Nanobody design against a gammaproteobacterial helix-destabilizing protein

The nanobody covers a surface of the helix-destabilizing protein from Gammaproteobacteria that is built mostly from β-strands and their adjoining loops. Aromatic and aliphatic side chains lie there among polar and charged ones. All structures and changes in binding described here are computed from predicted interfaces, and none is measured.

Target sequence: MIRALVTGTLHNDPQARTSQNGKPFTTGKLKADATENGIVWVSLIGFQETGERLAALKAGQAISISGRAKLTAWLDKAGDPQAGLDVVIDELVTLRPKPKPKTEPAQAGFDDELTI

Starting nanobody: EVQLVESGGGLVQPGGSLRLSCAASRFTDNIILYYWVRQAPGKGLEWVSEIGTSGNRVKYPDSVKGRFTISRDNAKNTLYLQMNSLRPEDTAVYYCAAFHLKPGRPRFGDLREYRGQGTLVTVSS

This is the structural model for those sequences.
């Protein structure tokens, strides 16, 4: 078994889906910048809570994911070997804080600073 | 190709126990999740347990948590559902199912789903 931790940006909006047996799941595609090795494409699938969290995200968001991984390989149009990952997500973290407006008025302490 | 065959259904009294078996033609690395669903008479499909291919990600809905236990025996290519403290509302046809992710180019691969023919569980006096 291979487990991977991958950081990248979502290429497209994740797709919430329901199987023919009624099982909800979410698919996504992550673009991982391997710098000098170019782009590594990662196919994502999420179930249960991780599936719901993935489905709430949008293209372009930066995330870190971890889970069970499988290597994939193919030949591109030039006949050169390419590699990617298929990952079943166990964990997902957004890398940029999404400030939920206003529910965090800094502990509401602004107006209580009477001692300053 | 994966074929799934359920067995172990039958008639049982309330409070009783049954163990369902699901024989797979093979366990393969391309299966990413095994699960059980059930369909009570006149109802839709209800998920009742799932297990990952490494034995991780065991999950249950609240309706069966603490009473049902999913397990797998890789040597026998068999998935089990142990059902304890059965209640009349557990009466249903139980199906074994699997998600198959065919490896492919980074366009999400082909996702396929397999399901057996089901086994009937009746919980009644």
């Amino acid at each position: 078994m291979i487990r991977a931790l991958v950081t990248g940006t979502l290429h497209n909006d994740p797709q919430a889906r329901t199987s023919q047996n009624g099982k909800p799941f979410t698919t996504g595609k992550l673009k991982a910048d391997a710098t000098e090795n170019g782009i590594v494409w990662v196919s994502l699938i999420g179930f249960q809570e991780t599936g719901e969290r993935l489905a709430a995200l949008k293209a372009g968001q930066a995330i870190s994911i971890s889970g069970r991984a499988k290597l994939t390989a193919w030949l591109d149009k030039a006949g050169d070997p390419q590699a990617g990952l298929d990952v079943v997500i166990d964990e997902l973290v957004t890398l940029r804080p999404k400030p939920k407006p206003k529910t965090e008025p800094a502990q509401a302490g602004f107006d209580d600073e009477l001692t300053i | 190709e994966v074929q799934l065959v359920e067995s172990g259904g039958g008639l049982v009294q309330p409070g009783g126990s049954l163990r369902l078996s699901c024989a797979a033609s093979r366990f393969t690395d391309n299966i990413i999740l095994y699960y059980w669903v059930r369909q009570a008479p006149g109802k839709g499909l209800e998920w009742v347990s799932e297990i990952g291919t490494s034995g991780n990600r065991v999950k249950y809905p609240d309706s069966v948590k603490g009473r049902f236990t999913i397990s797998r025996d890789n040597a026998k290519n068999t998935l089990y559902l142990q059902m304890n403290s059965l209640r009349p509302e557990d009466t249903a046809v139980y199906y074994c199912a699997a998600f198959h992710l065919k490896p492919g180019r980074p366009r999400f691969g082909d996702l396929r789903e397999y399901r057996g023919q089901g086994t009937l569980v009746t919980v009644s006096s």

Numbering runs sequentially along each chain and follows no antibody scheme. At the start, binder Ile32 and Leu33 in CDR1 and Phe99 in CDR3 gather around target Phe47. In CDR2, binder Glu50 and Arg57 form salt bridges with target Lys23 and Asp90, respectively. Each variant is made from the best design so far and compared with it.

The first swap, Arg107→Gly in the binder's CDR3, is predicted to bind better. The arginine only grazes target Ser43, whereas the glycine hydrogen-bonds through its backbone to target Asp86. Elsewhere, binder Asn56 gains a hydrogen bond to target Asp90, and binder Arg57 and Phe108 come to rest against target Phe47 and Val87, respectively. Removing a long side chain may let the loop lie closer to the target strand. Gly107 is carried forward.

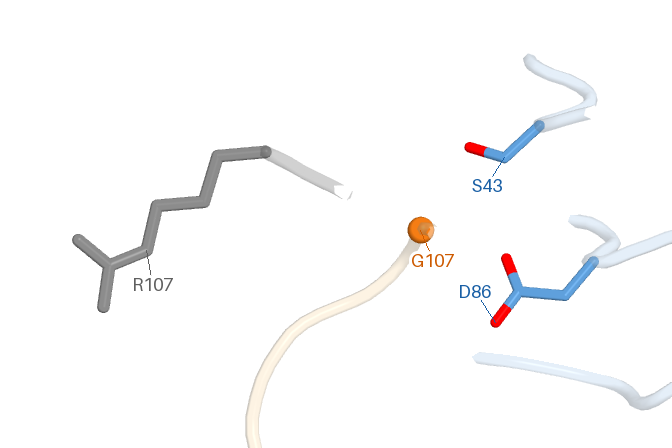
Arg107→Gly near target Ser43 and Asp86, with the old binder laid onto the new pose, the old side chain in gray, the new residue in orange and target residues in blue. These views use one predicted model apiece and draw its polar contacts as dashes; some don't hold up in repeat predictions, and the text doesn't count them.

With Leu101→Lys and Glu113→Asp, both in CDR3, predicted affinity rises. Leucine hardly reaches target Asp86, but lysine lies against it and forms a salt bridge. The shorter acid at binder position 113 keeps hydrogen bonds to target Ser19 and Asn21 and adds close contact with Ser19, while giving up bonds to the backbone of target Gln20 and Asn21. Binder Arg115 also loses its hydrogen bond to target Asn21. The new charge pair is a plausible benefit, though the effects of the swaps cannot be separated. Both are kept.

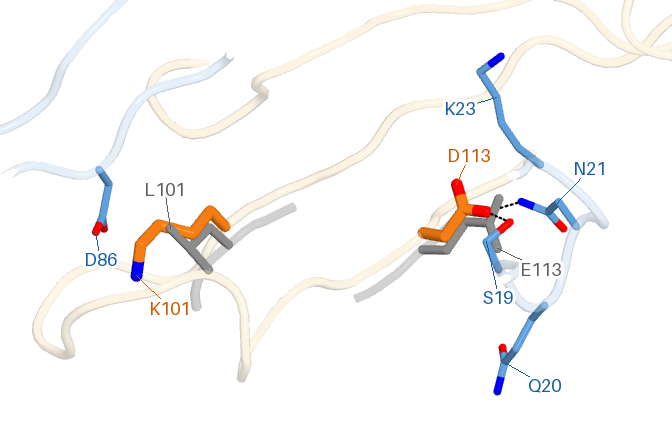
Glu113→Asp and Leu101→Lys with target Ser19, Gln20, Asn21, Lys23 and Asp86.

The variant combining Lys101→Gln and Arg105→Gly in CDR3 is a poorer predicted binder. Glutamine hydrogen-bonds to target Asp86 but, being neutral, cannot keep the salt bridge. Binder position 105 is peripheral either way: arginine brushes target Thr72 and Asp86, and glycine only the latter. Binder Tyr35 loses its hydrogen bond to target Asn21, and binder Lys59 its contact with target Gln48. The missing charge pair may contribute, and neither swap is retained.

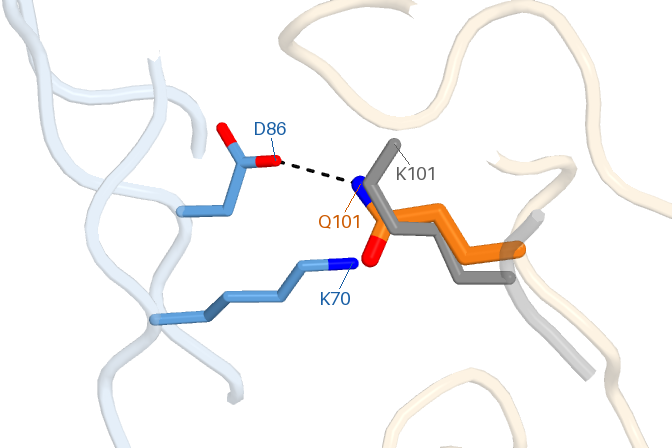
Lys101→Gln beside target Lys70 and Asp86.

Pairing Lys59→Asn in CDR2 with Asp113→Tyr in CDR3 makes predicted binding weaker. Asparagine still sits against target Gln48 but lacks the lysine's salt bridge to target Glu49. Tyrosine spreads over target Ser19, Gln20 and Phe25 without the aspartate's hydrogen bonds, and the bond from binder Tyr35 to target Asn21 also disappears. The ring's added contact apparently fails to repay the polar losses at the two sites, so the pair is dropped.

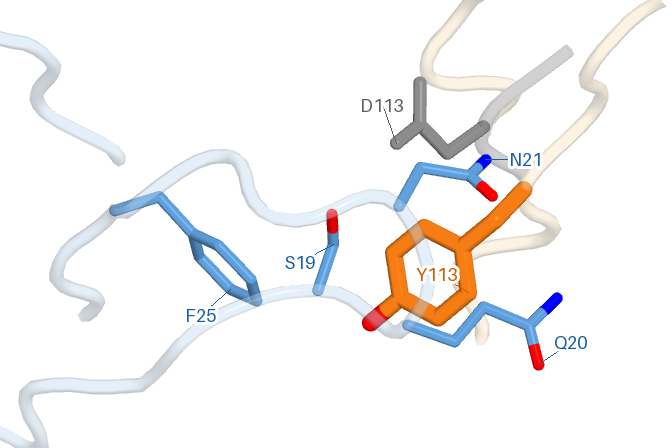
Asp113→Tyr among target Ser19, Gln20, Asn21 and Phe25.

Asn30→Glu, alone in CDR1, is predicted to bind far worse. The asparagine hydrogen-bonds to target Lys70, and an acid might seem a natural partner for that lysine. Yet the variant cannot be placed reliably on the target, which leaves no new contacts to explain the result. The binder keeps Asn30.

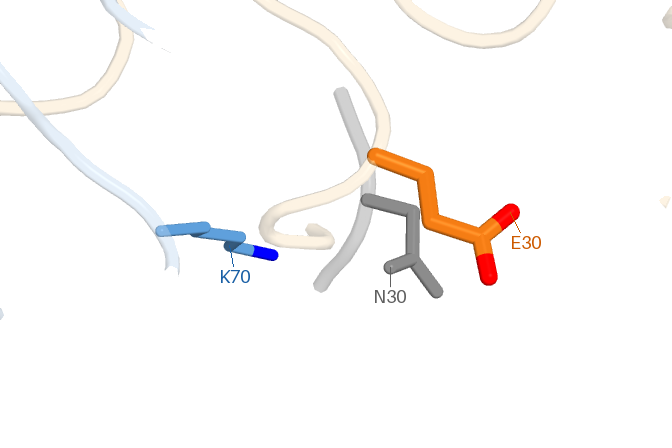
Asn30→Glu near target Lys70, with the variant laid onto the earlier design's pose.

For Phe108→Met in CDR3, predicted affinity falls. The phenylalanine lies across target strand residues Ser43, Leu44, Ile45, Asp86 and Val87. Methionine covers most of these and reaches target Thr27, but leaves Val87. The backbone hydrogen bond of binder Gly107 moves from target Asp86 to Ser43, and binder Arg115 regains its bond to target Asn21. A flat, rigid ring probably fills this patch better than a flexible chain does. Phe108 stays.

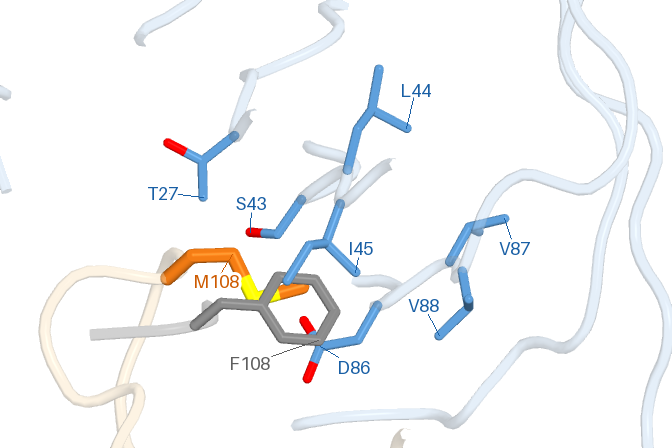
Phe108→Met against target Thr27, Ser43, Leu44, Ile45, Asp86, Val87 and Val88.

Tyr35→Gln in CDR1 together with Gly107→Tyr in CDR3 gives a much poorer predicted binder. In the best design so far, binder Tyr35 hydrogen-bonds to target Asn21 and leans on target Lys23, while the Gly107 backbone bonds to target Asp86. The variant has no dependable modelled arrangement. A bulky ring might obstruct the close approach that glycine allows, but either swap could be responsible, and both are discarded.

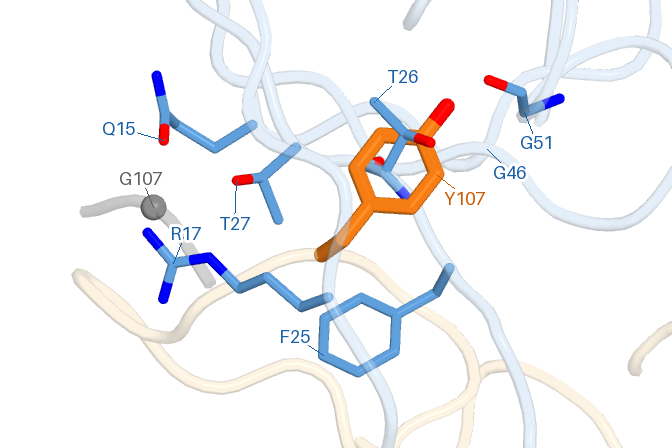
Gly107→Tyr laid onto the earlier design's pose, with target residues including Arg17, Phe25, Thr26 and Thr27.

When Tyr35→Ile in CDR1 accompanies Phe99→Tyr in CDR3, predicted binding is greatly reduced. Isoleucine cannot supply the side-chain hydrogen bond that Tyr35 makes to target Asn21. The other swap adds a hydroxyl to a ring already surrounded by target Ser19, Lys23, Phe25 and Phe47. Lost bonding and crowding are both possible, but the predicted complex is too uncertain to show either. Neither swap goes forward.

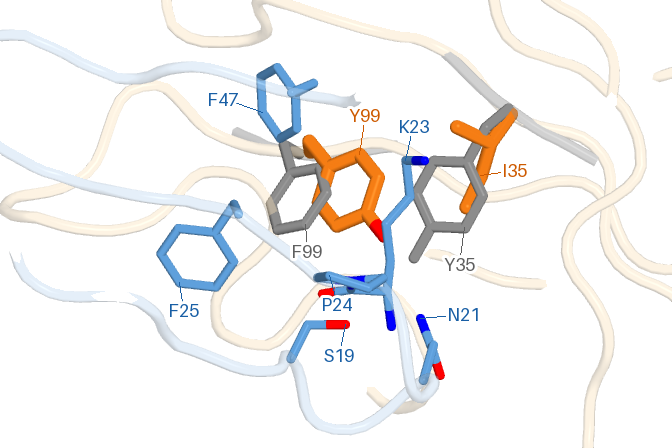
Phe99→Tyr and Tyr35→Ile laid onto the earlier design's pose, near target Ser19, Asn21, Lys23, Phe25 and Phe47.

The CDR3 swaps Lys101→Met and Gly107→Asn make predicted affinity fall sharply. Methionine stays against target Asp86 without a charge to pair with it. Asparagine loses the glycine's backbone bond to that same residue and only skims target Ser43. Binder Pro106 gains a backbone bond to target Ser43 and binder Leu111 meets target Ile45, while binder Tyr35 loses its bond to target Asn21. Undoing the polar hold on Asp86 is a likely cause, and the variant is set aside.

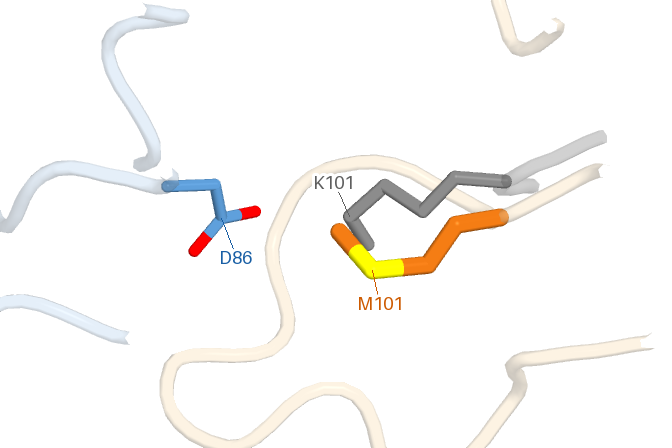
Lys101→Met beside target Asp86.

With Asp113→Asn as the only swap, predicted binding is much weaker. This CDR3 aspartate nestles against target Ser19 and Asn21 and hydrogen-bonds to both, whereas asparagine makes only glancing contact. Binder Lys59 also slips off target Gln48. Because the two side chains are nearly equal in size, the result suggests that this part of the target favors a carboxylate, whose charged oxygens are strong hydrogen-bond acceptors. Asp113 remains.

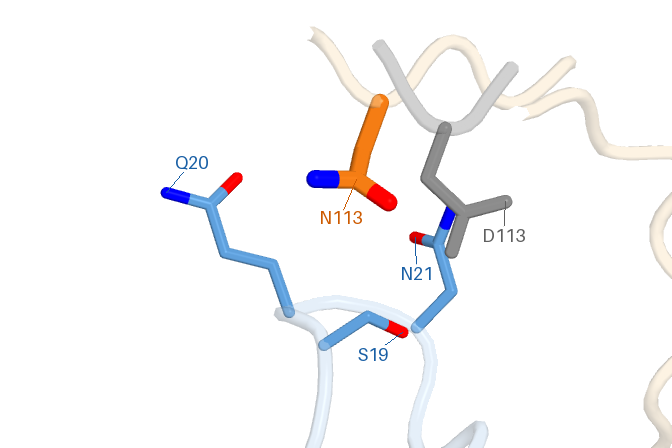
Asp113→Asn with target Ser19, Gln20 and Asn21.

A variant with the adjacent CDR3 swaps Pro106→Tyr and Gly107→Tyr is predicted to bind far worse. Beforehand, the proline rests on target Trp74 and the glycine backbone bonds to target Asp86. Afterward, no trustworthy placement emerges. Proline restricts the backbone and glycine permits unusual angles, so replacing both with large rings may reshape the loop. The best design so far stands.

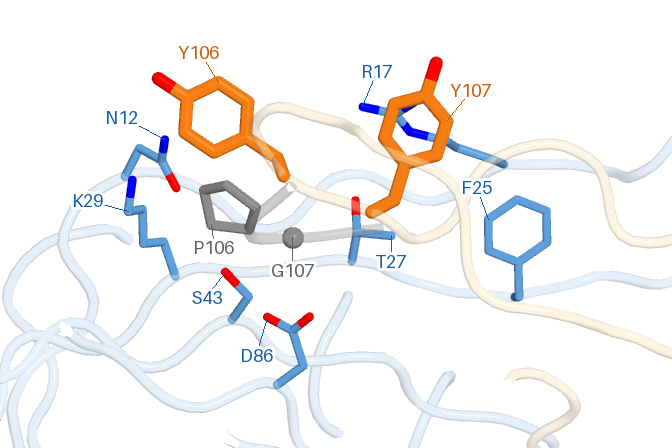
Pro106→Tyr and Gly107→Tyr laid onto the earlier design's pose, with target residues including Phe25, Thr27, Ser43 and Asp86.

Phe99→Ile with Pro106→His, both in CDR3, yields a better predicted binder. Isoleucine keeps contact with target Lys23 and Phe47 while releasing Ser19 and Phe25. Histidine stays on target Trp74 and extends to Thr72, a pairing that may suit a ring both aromatic and polar. Binder Asp113 gains a hydrogen bond to the backbone of target Asn21. Binder Tyr35 loses its bond to that residue, so that bond appears dispensable. Both swaps are carried forward, with no way to divide the credit.

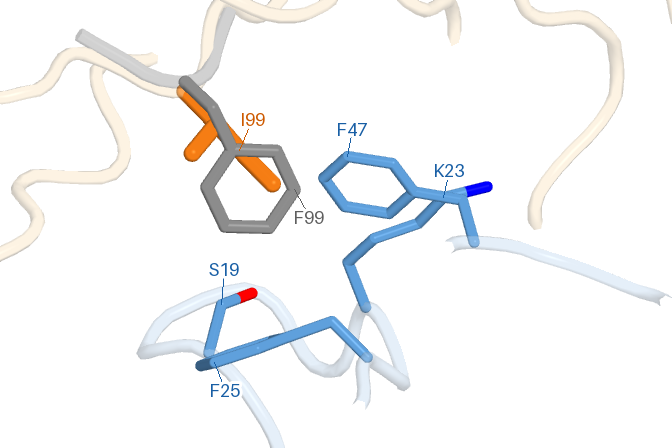
Phe99→Ile among target Ser19, Lys23, Phe25 and Phe47.

After Gly52→Ile in CDR2 and Lys101→Gln in CDR3, predicted binding is reduced. The glycine has no consistent target contact, and isoleucine only just reaches target Val88 and Asp90. Nearby, binder Ser54 gains contact with target Arg68, but binder Asn56 loses its hydrogen bond to target Asp90. Glutamine again trades the salt bridge with target Asp86 for a hydrogen bond. Either loss could matter, and both swaps are left behind.

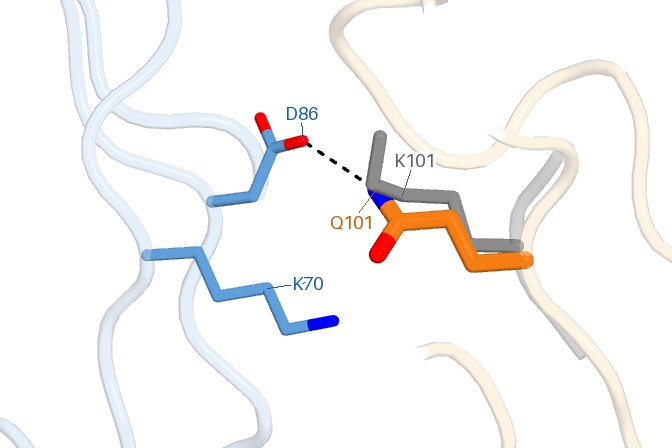
Lys101→Gln with target Lys70 and Asp86.

On its own, Phe108→His in CDR3 is predicted to bind worse. Phenylalanine here spans target Ser43 to Ile45 and Asp86 to Val88, while histidine merely brushes Ser43. Its neighbors loosen too, as binder His106 leaves target Thr72 and binder Gly107 loses its bond to target Asp86, although binder Leu111 picks up target Ile45. The smaller, more polar ring seems a poor match for this partly hydrophobic patch and is not adopted.

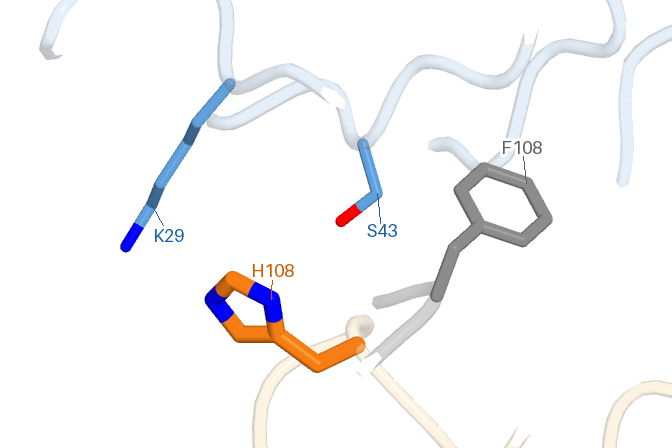
Phe108→His near target Lys29 and Ser43, with the old binder laid onto the new pose.

With Asp29→Tyr in CDR1 and Asp113→Glu in CDR3, predicted affinity falls. The backbone bond from binder position 29 shifts from target Arg68 to Lys70, against which the tyrosine also rests. Glutamate bonds to target Ser19 and the backbone of Gln20 and Asn21, but lacks the aspartate's other bonds to Asn21 and its snug contact with Ser19. Binder Tyr35 recovers its bond to target Asn21, and binder Ile99 leaves target Lys23. The longer acid may fit less well, though this variant does not isolate it. Neither swap is kept.

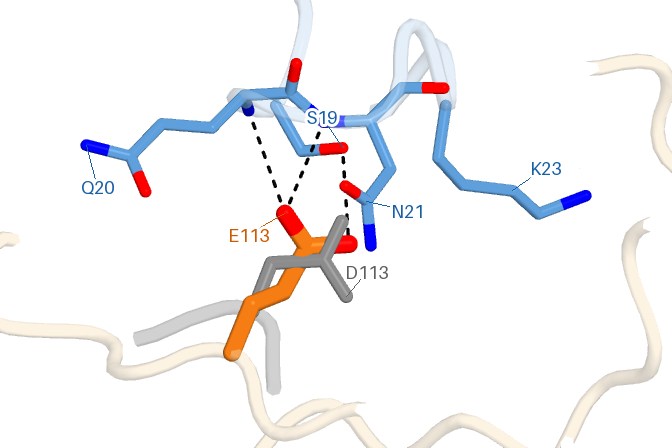
Asp113→Glu beside target Ser19, Gln20, Asn21 and Lys23.

Combining Ile99→Val and Phe108→Tyr in CDR3 leaves predicted binding weaker. Valine holds target Phe47 but no longer reaches Lys23. Tyrosine keeps the phenylalanine's contacts except target Val88, bonds to the backbone of target Val87, and uses its own backbone to bond to target Arg17. Binder Arg57 settles on target Phe47 and bonds to the backbone there and at target Ile89. Meanwhile, binder Lys101 sits less closely on target Asp86, and binder Asp113 loses its bond to the backbone of target Asn21. These mixed changes offer no clear explanation, and the pair is dropped.

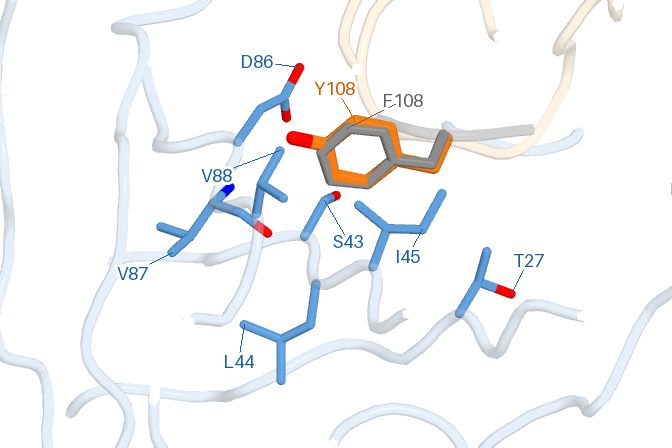
Phe108→Tyr against target Thr27, Ser43, Leu44, Ile45, Asp86, Val87 and Val88.

The best design overall carries Phe99→Ile, Leu101→Lys, Pro106→His, Arg107→Gly and Glu113→Asp, all in CDR3. It is predicted to bind far better than the starting nanobody, with moderate confidence in the modelled interface.

Final sequence: EVQLVESGGGLVQPGGSLRLSCAASRFTDNIILYYWVRQAPGKGLEWVSEIGTSGNRVKYPDSVKGRFTISRDNAKNTLYLQMNSLRPEDTAVYYCAAIHKKPGRHGFGDLRDYRGQGTLVTVSS

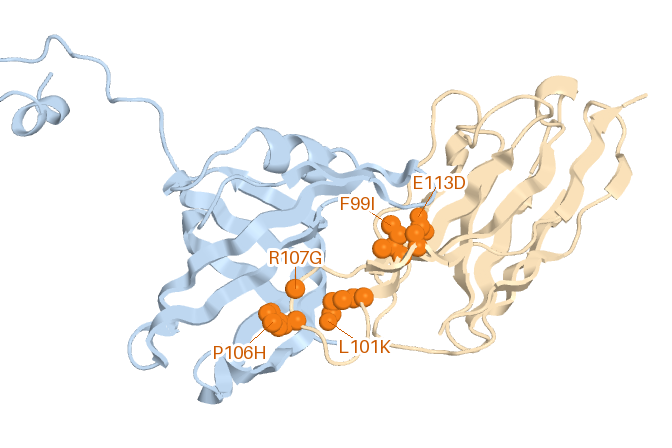
The whole final complex, with the target in pale blue, the binder in pale orange and the side chains that differ from the start as orange spheres.

Against this target, the predictions favor a CDR3 that lies close along the strands and is held by well-matched polar contacts. The clearest evidence, from single swaps, supports binder Gly107 for a backbone approach to target Asp86, binder Phe108 for a hydrophobic ring across target Leu44, Ile45 and Val87, and an acid at binder position 113 facing target Ser19 and Asn21. Paired swaps suggest, less firmly, that this acid is best as aspartate. They also point to a positive charge at binder position 101 opposite target Asp86, and to binder Ile99 and His106 together, against target Phe47 and Trp74, respectively.

Outside CDR3, the predictions favor binder Asn30 over glutamate beside target Lys70. Binder Ile32 and Leu33 cover target Phe47, and binder Glu50, Arg57 and Lys59 pair with target Lys23, Asp90 and Glu49, though none of these is tested alone. The binder changes to avoid, on the computed evidence, are methionine or histidine at 108, a neutral residue at 101 or 113, and a larger residue at 107. Replacing binder Tyr35 also calls for caution, since predicted binding is far weaker in both variants that do so, each alongside another swap.